Q: How can an antibody grip a site that mixes helical glutamates, glutamines and histidines, all comfortable in water, with a few hydrophobic strand residues? The target is the phosphocarrier protein HPr from Bacillota, and the binder is an antibody Fv.

Target sequence: MIQFQVTVMVEGGLHARPAALLVNRAAQSQSKITLNKGDKQADGRSILGIMTLGVSQGDSLTVRVEGSDEEHVAEVIQQMFSHSL

Starting design: VH: EVQLQESGPSLVKPSQTLSLTCSVTGDISKLDYWSWIRKFPGNKLEYMGYIYSSGNTYYHPSLKSRISITRDTSKNQHYLQLSSVTTEDTATYYCANDAKGYWGEGTLVTVSA VL: DIVLTQSPATLSVTPGDSVSLSCRASQSVVNNLHWYQQKSHESPRLLIKYASTLHSGIPSRFSGSGSGTDFTLSINSVETEDFGMYFCQQRNPQSNTFGGGTKLEIK

Backbone model:
């Protein structure tokens, strides 16, 4: 199980397009992906859940990745938040 | 088995550009990025930046005006260029995939008049 | 940047002793904290991934623990080949940093 923090860099936060990018990547993985903003939690495969987190640019999230491909998936998600999100 | 090897000049004059090559051999199919890390005298490590398989780069903010990391995928080579060097850039330079634990042997670069 | 503070700076021990090395982060990295060994004139060697996962080929006398800001590398029964520098690293996407290191030396 891998957990890390990311900072949301995309203007407007995790709105429809960034949320869809993340959901698409989660759908391709063998791992469960969970996003937390404080006490709020969302499934990485749920676009509505992610958008409901209320994430703005500059917010910190905790990402949890657990599964057979968790190391690869965690690396990809970190790169997404560095360059696309 | 993956092997990385740094090559380039061991002595560079102040104000010049430091240029290093990382040659990669072995099975790279699971490696998504290549990084440059340097170790200063006194055992301080600095993560300089990386280039991802997509071509996207990340650079340490203190270096962003002077650093370029590029690649030639046909040669399995990655390149570091650091412009306007000073004696404070004297260090051992490593290319790496640090997440997978692959490191080159390192090359000492001295910046001196 | 996330600052990693390692302590002690130097630890002098006899082979066979068990030791613990500390790494403290200036803000939470959750479990995205990794440990390296570096001997003189060698490259860093990855020991522990994600706070507690032993890297392939690393002896089981090495272990890691901690989460958030406080992390420990433990070496059970130090062997002569274990002397050298130990570094922690965190790989936050916007801040990839190393600690200042702990030197493990023979007493």
């Amino acid at each position: 199980m891998i957990q890390f923090q990311v900072t949301v860099m995309v203007e407007g936060g995790l709105h429809a397009r960034p949320a869809a990018l993340l959901v698409n990547r989660a759908a391709q993985s063998q791992s469960k992906i969970t996003l937390n903003k404080g006490d709020k939690q969302a499934d990485g495969r749920s676009i509505l859940g992610i958008m409901t987190l209320g994430v703005s640019q500059g917010d910190s999230l905790t990402v949890r990745v657990e599964g057979s491909d968790e190391e690869h998936v965690a690396e990809v998600i970190q790169q997404m938040f560095s360059h696309s999100l | 088995e993956v092997q990385l090897q740094e090559s380039g000049p061991s002595l560079v004059k102040p104000s010049q550009t430091l240029s290093l090559t990382c040659s990669v051999t072995g099975d790279i199919s699971k490696l998504d990025y290549w990084s440059w890390i340097r170790k200063f005298p006194g055992n301080k490590l600095e993560y300089m930046g990386y280039i991802y398989s997509s071509g996207n780069t990340y650079y340490h903010p203190s270096l962003k005006s002077r650093i370029s990391i590029t690649r030639d995928t046909s040669k399995n080579q990655h390149y570091l260029q650091l412009s306007s060097v000073t004696t404070e850039d004297t260090a051992t330079y490593y290319c790496a995939n640090d997440a997978k634990g692959y490191w080159g042997e390192g090359t000492l670069v001295t910046v001196s008049a | 940047d996330i600052v990693l503070t390692q302590s002690p700076a130097t630890l002098s021990v006899t082979p066979g002793d068990s030791v613990s090395l500390s790494c403290r982060a200036s803000q939470s990295v959750v479990n995205n904290l990794h440990w390296y060994q570096q001997k003189s004139h060698e490259s860093p060697r990855l020991l522990i991934k994600y706070a507690s996962t032993l890297h392939s080929g690393i002896p089981s006398r090495f272990s890691g623990s901690g989460s958030g800001t406080d992390f420990t590398l433990s070496i059970n029964s130090v062997e002569t080949e274990d002397f050298g520098m130990y570094f922690c690293q965190q790989r936050n996407p916007q801040s990839n940093t190393f600690g200042g290191g702990t030197k493990l030396e023979i007493k």

A: It generally needs to cover nonpolar surface while giving any buried polar group a new partner. All structures and binding effects here are inferred by computation, not observed. HC and LC mark the binder's heavy and light chains, and numbering is sequential along each chain.

Q: What does HC Y50L+Y52T, in CDR-H2, do to the starting design?

A: The variant is predicted to bind worse. It trades aromatic rings for smaller side chains, but neither it nor the start can be placed reliably on the target, so contacts offer no explanation.

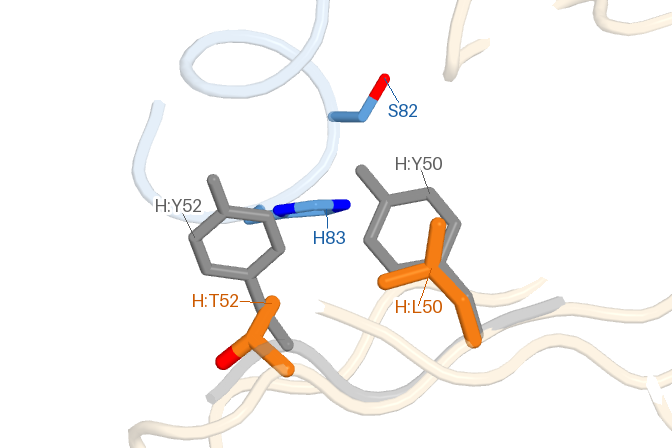
HC Y50L+Y52T near target S82 and H83, with the old binder laid onto the new pose, old side chains in gray, new ones in orange and target residues in blue. In every panel, a dashed line is a polar contact in that particular model; a bond that most other predictions lack is treated as absent in the text.

Q: What about LC P93E, in CDR-L3?

A: It is computed to be unfavorable, so the start remains the best design so far. A rigid proline becomes a flexible acid, but the binding geometry is uncertain with either, and the cause is unclear.

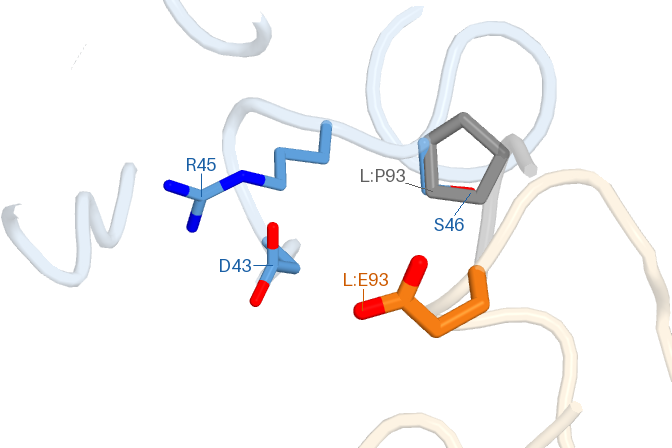
LC P93E with target D43, R45 and S46, the old binder laid onto the new pose.

Q: And HC D32L, in CDR-H1?

A: This variant is predicted to bind better and becomes the best design so far. A well-defined complex now emerges, with the leucine resting against target H72 and E75. The aspartate was probably repelled by E75, whereas leucine can cover the histidine ring and the glutamate's carbon chain without bringing a charge.

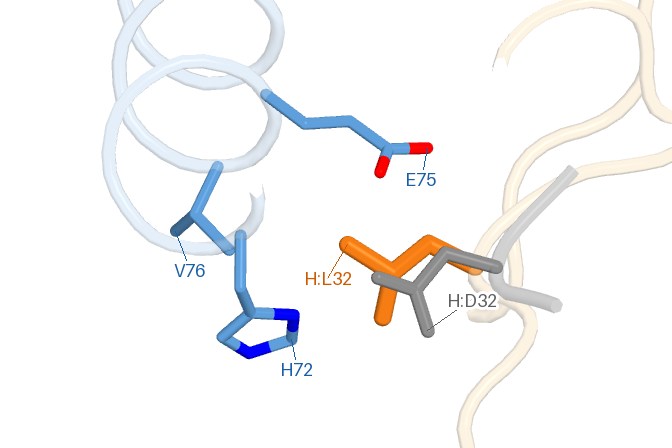
HC D32L beside target H72, E75 and V76.

Q: On that background, how does LC N31D+Y50R fare?

A: The modelled interaction gets much weaker. LC N31, in CDR-L1, had hydrogen-bonded to the backbone of target M1 and Q3, while LC Y50, in CDR-L2, lay against target I2 and E71. The variant has no dependable placement. Losing the amide's hydrogen-bond donor or the aromatic face could each be responsible.

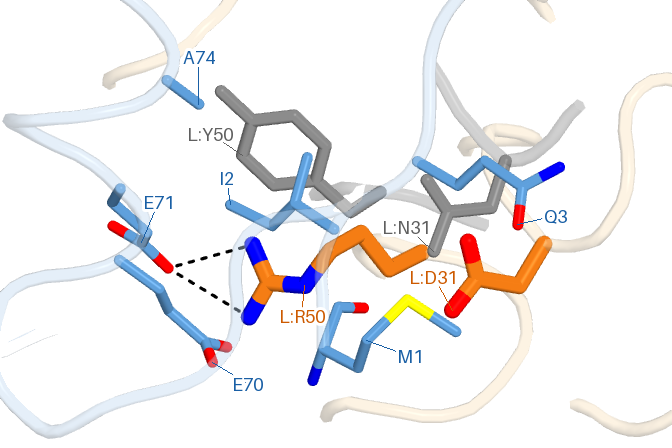
LC N31D+Y50R with target M1, I2, Q3, E70, E71 and A74.

Q: What happens with LC V29I, in CDR-L1?

A: It is predicted to be strongly deleterious. The valine only grazes target Q3 and F4, yet with isoleucine the complex becomes uncertain. Such light contact does not explain the result, though the extra methyl group may disturb the loop that carries LC N31.

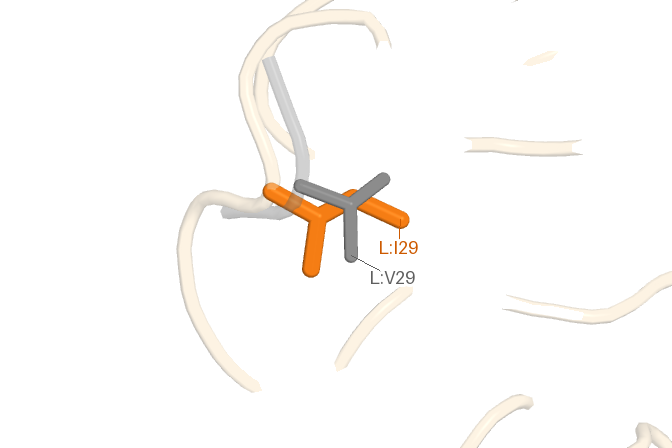
LC V29I, with no target residue near enough to be drawn.

Q: How about HC L32D + LC V30L?

A: The pair is predicted to bind more weakly, so HC L32 and LC V30 stay. The restored aspartate puts negative charge near target E75, where leucine had fitted. LC L30 keeps the valine's contacts with target Q3, F4 and Q5 and also reaches T62, but LC N31 loses its backbone-to-backbone hydrogen bond with target Q3. Either repulsion or a shifted loop could contribute.

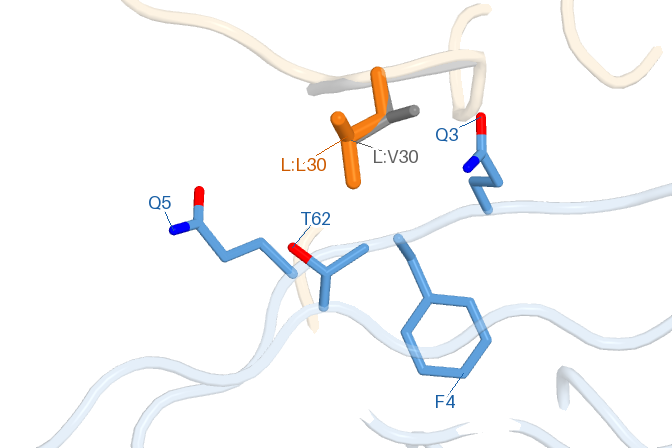
LC V30L with target Q3, F4, Q5 and T62.

Q: What does HC Y33T do in CDR-H1?

A: The variant is predicted to bind much more tightly, and the substitution joins HC D32L in the best design so far. Tyrosine only brushed target E75, whereas threonine hydrogen-bonds to it. The short side chain seems to put its hydroxyl where the carboxylate can use it. The gain comes although HC Y50 loses a hydrogen bond to target H83.

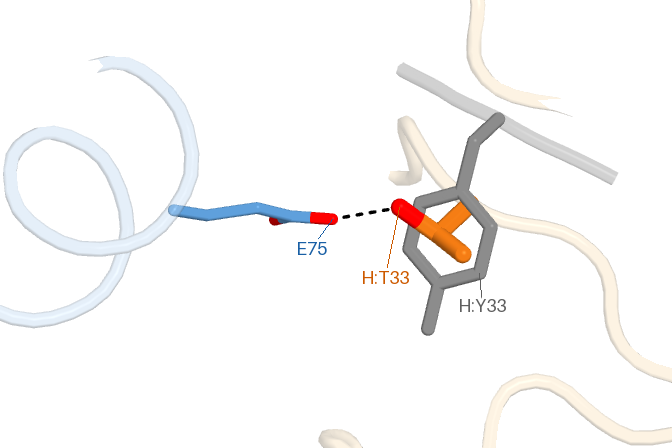
HC Y33T beside target E75.

Q: And LC R91T, in CDR-L3?

A: That is computed to be highly unfavorable. The arginine's backbone had hydrogen-bonded to target Q78, and with threonine no clear binding arrangement remains. Threonine has the same backbone groups, so the effect may be indirect, perhaps a change in loop shape caused by the short, branched side chain.

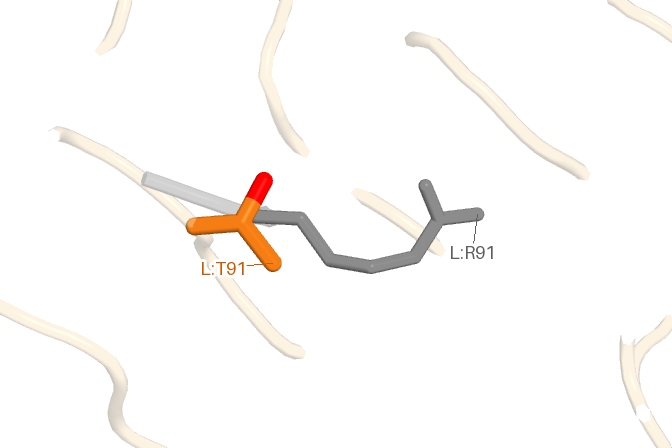
LC R91T, with no target residue close enough to appear.

Q: What comes of HC Y50V?

A: The modelled interaction gets weaker. The tyrosine lies against target Q79 and hydrogen-bonds to it, while valine makes no lasting contact. Hydrogen bonds appear from HC S54 to target Q79, and from LC N92 and LC Q94 to the backbone of target Q5 and F81, respectively. However, those from HC T33 to target E75 and from LC R91 to target Q78 disappear, apparently a poor exchange.

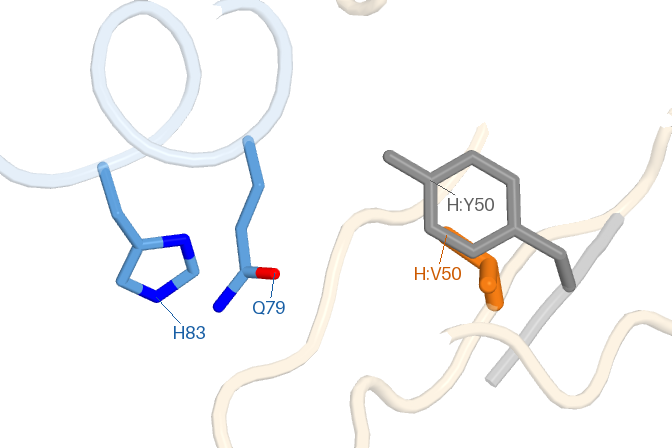
HC Y50V with target Q79 and H83.

Q: What is the prediction for LC K49D+Q94T?

A: This variant is predicted to bind far worse. LC K49, a framework residue, had formed a salt bridge with target E71, and LC Q94, in CDR-L3, had touched target S82 and hydrogen-bonded to its backbone. Afterwards the binder's position is unresolved. Facing E71 with an acid is a plausible cause, but the substitutions are not separated.

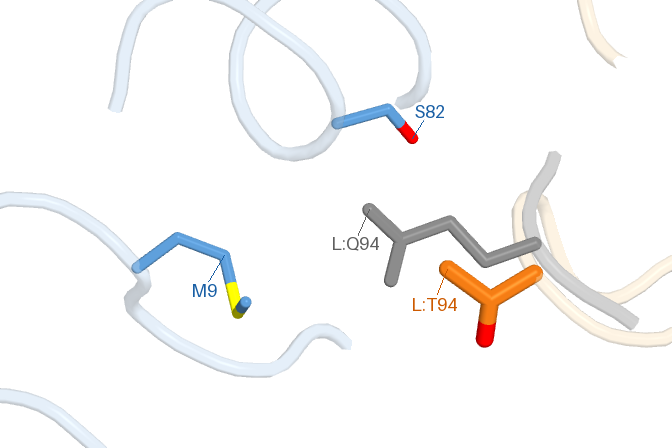
LC Q94T with target M9 and S82, the variant laid onto the earlier design's pose.

Q: How does LC N31K compare with the best design so far?

A: It is predicted to bind much more weakly. Asparagine sits against target I2 and Q3 and hydrogen-bonds to the backbone of M1 and Q3, whereas lysine merely skims Q3. The LC Y50 contact with target E71 and the LC R91 bond to target Q78 also go. A compact amide that both donates and accepts hydrogen bonds probably suits this backbone better than a long, charged chain.

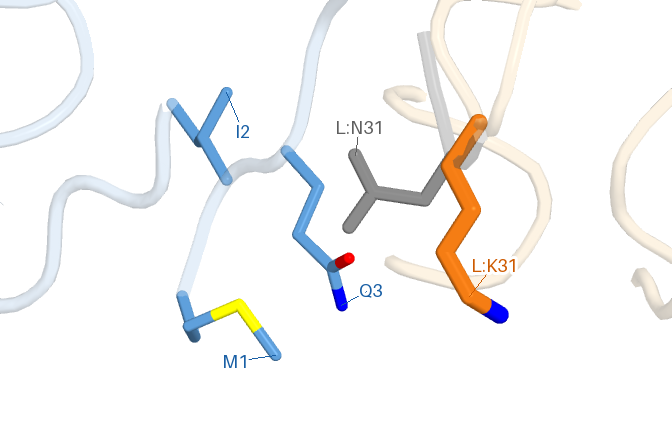
LC N31K beside target M1, I2 and Q3.

Q: And LC Y50L+Q94T?

A: The combination is predicted to be very deleterious. LC Y50 had covered target I2 and E71, and LC Q94 had reached the backbone of target S82, but the variant cannot be positioned with confidence. The shorter side chains may fail to span those gaps, although neither can be blamed individually.

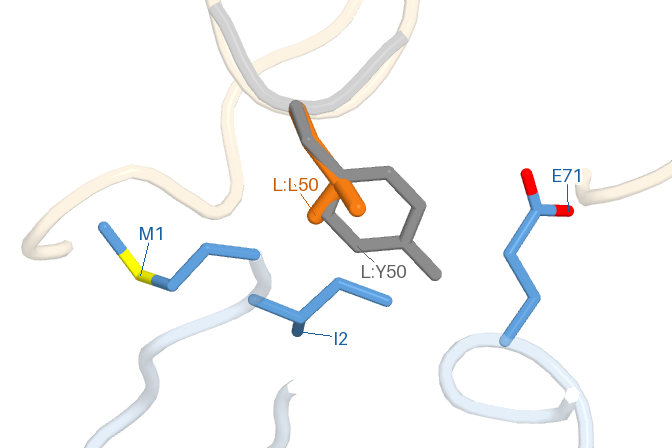
LC Y50L with target M1, I2 and E71, the variant laid onto the earlier design's pose.

Q: What about HC K30G+A99V, in CDR-H1 and CDR-H3?

A: The modelled interaction gets stronger, and both substitutions are carried forward. Neither original residue made steady contact with the target. Now the valine nestles against target E75 and the glycine lightly touches target H72. Extra nonpolar contact around E75 may help, as may a more flexible CDR-H1, but their shares are unknown.

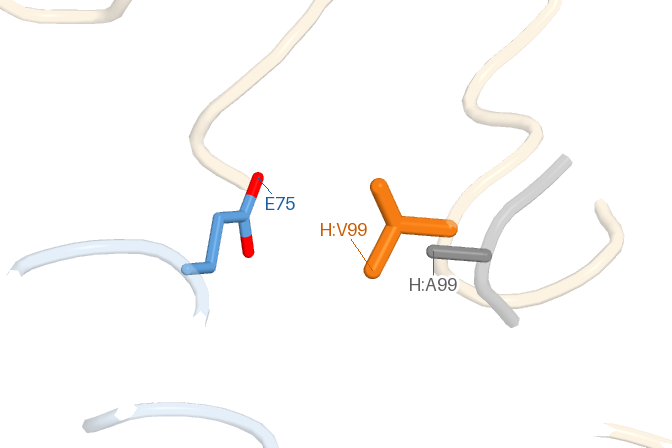
HC A99V beside target E75.

Q: What does LC Y50V do by itself?

A: The variant is predicted to bind far more weakly. Valine retains the contact with target I2 but no longer reaches E71. This suggests that hydrophobicity alone is insufficient here, and that the broad tyrosine ring matters because it spans both residues.

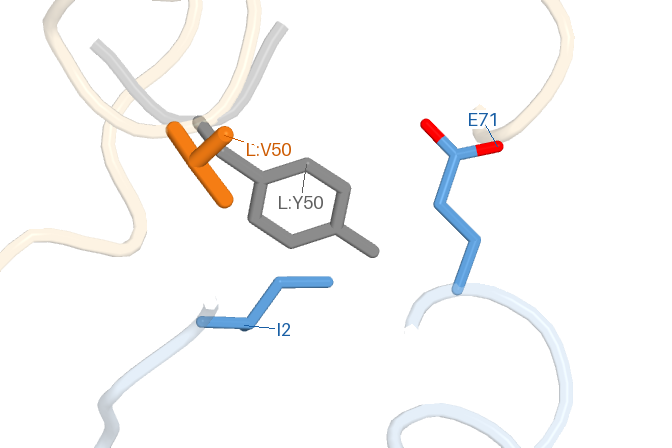
LC Y50V with target I2 and E71.

Q: And HC Y50G?

A: It is predicted to be roughly neutral, and the tyrosine is kept. Glycine gives up the contact and hydrogen bond with target Q79, and LC R91 loses its bond to target Q78. New hydrogen bonds link HC T33 to target Q79, the HC T57 backbone to target H83, and LC N32 to target Q78. These may compensate. Since valine was computed to be unfavorable here, the cost of removing the ring seems to depend on how the surroundings resettle.

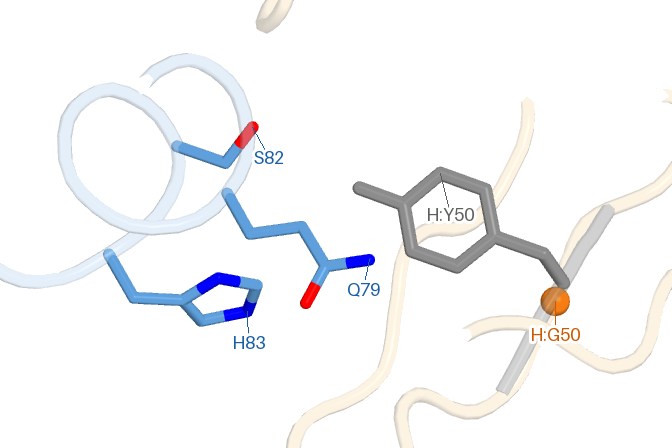
HC Y50G with target Q79, S82 and H83.

Q: Which design comes out best overall?

A: The one carrying HC K30G+D32L+Y33T+A99V, with the LC unchanged. It is predicted to bind far better than the start, through a confidently modelled interface.

Final design: VH: EVQLQESGPSLVKPSQTLSLTCSVTGDISGLLTWSWIRKFPGNKLEYMGYIYSSGNTYYHPSLKSRISITRDTSKNQHYLQLSSVTTEDTATYYCANDVKGYWGEGTLVTVSA VL: DIVLTQSPATLSVTPGDSVSLSCRASQSVVNNLHWYQQKSHESPRLLIKYASTLHSGIPSRFSGSGSGTDFTLSINSVETEDFGMYFCQQRNPQSNTFGGGTKLEIK

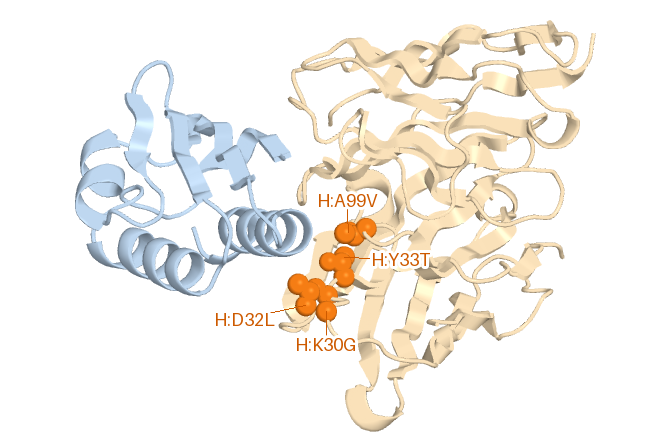
The whole final complex, with the target in pale blue, the binder in pale orange and side chains that differ from the start as orange spheres.

Q: So what does this target want from a binder?

A: Around target E75, the predictions favor uncharged side chains: leucine at HC 32, a small hydrogen-bond donor at HC 33 and, less certainly, valine at HC 99. Target E71 is instead met by salt bridges from LC K49 and HC K100, with the LC Y50 ring spanning from there to target I2.

Along the target's first residues, they favor an amide at LC 31 to pair with the backbone, while LC V30 and LC N32 cover target F4. Further along the helix, the LC R91 backbone and LC P93 meet target Q78, HC Y50 and HC Y52 meet target Q79, and HC N56 meets target H83, though HC Y50 appears replaceable in at least one way.

The predictions argue against an acid at HC 32, lysine at LC 31, valine at position 50 of either chain and, on evidence from a paired substitution only, an acid at LC 49. They also favor keeping LC V29 and LC R91, whose side chains may shape the loops that do the binding.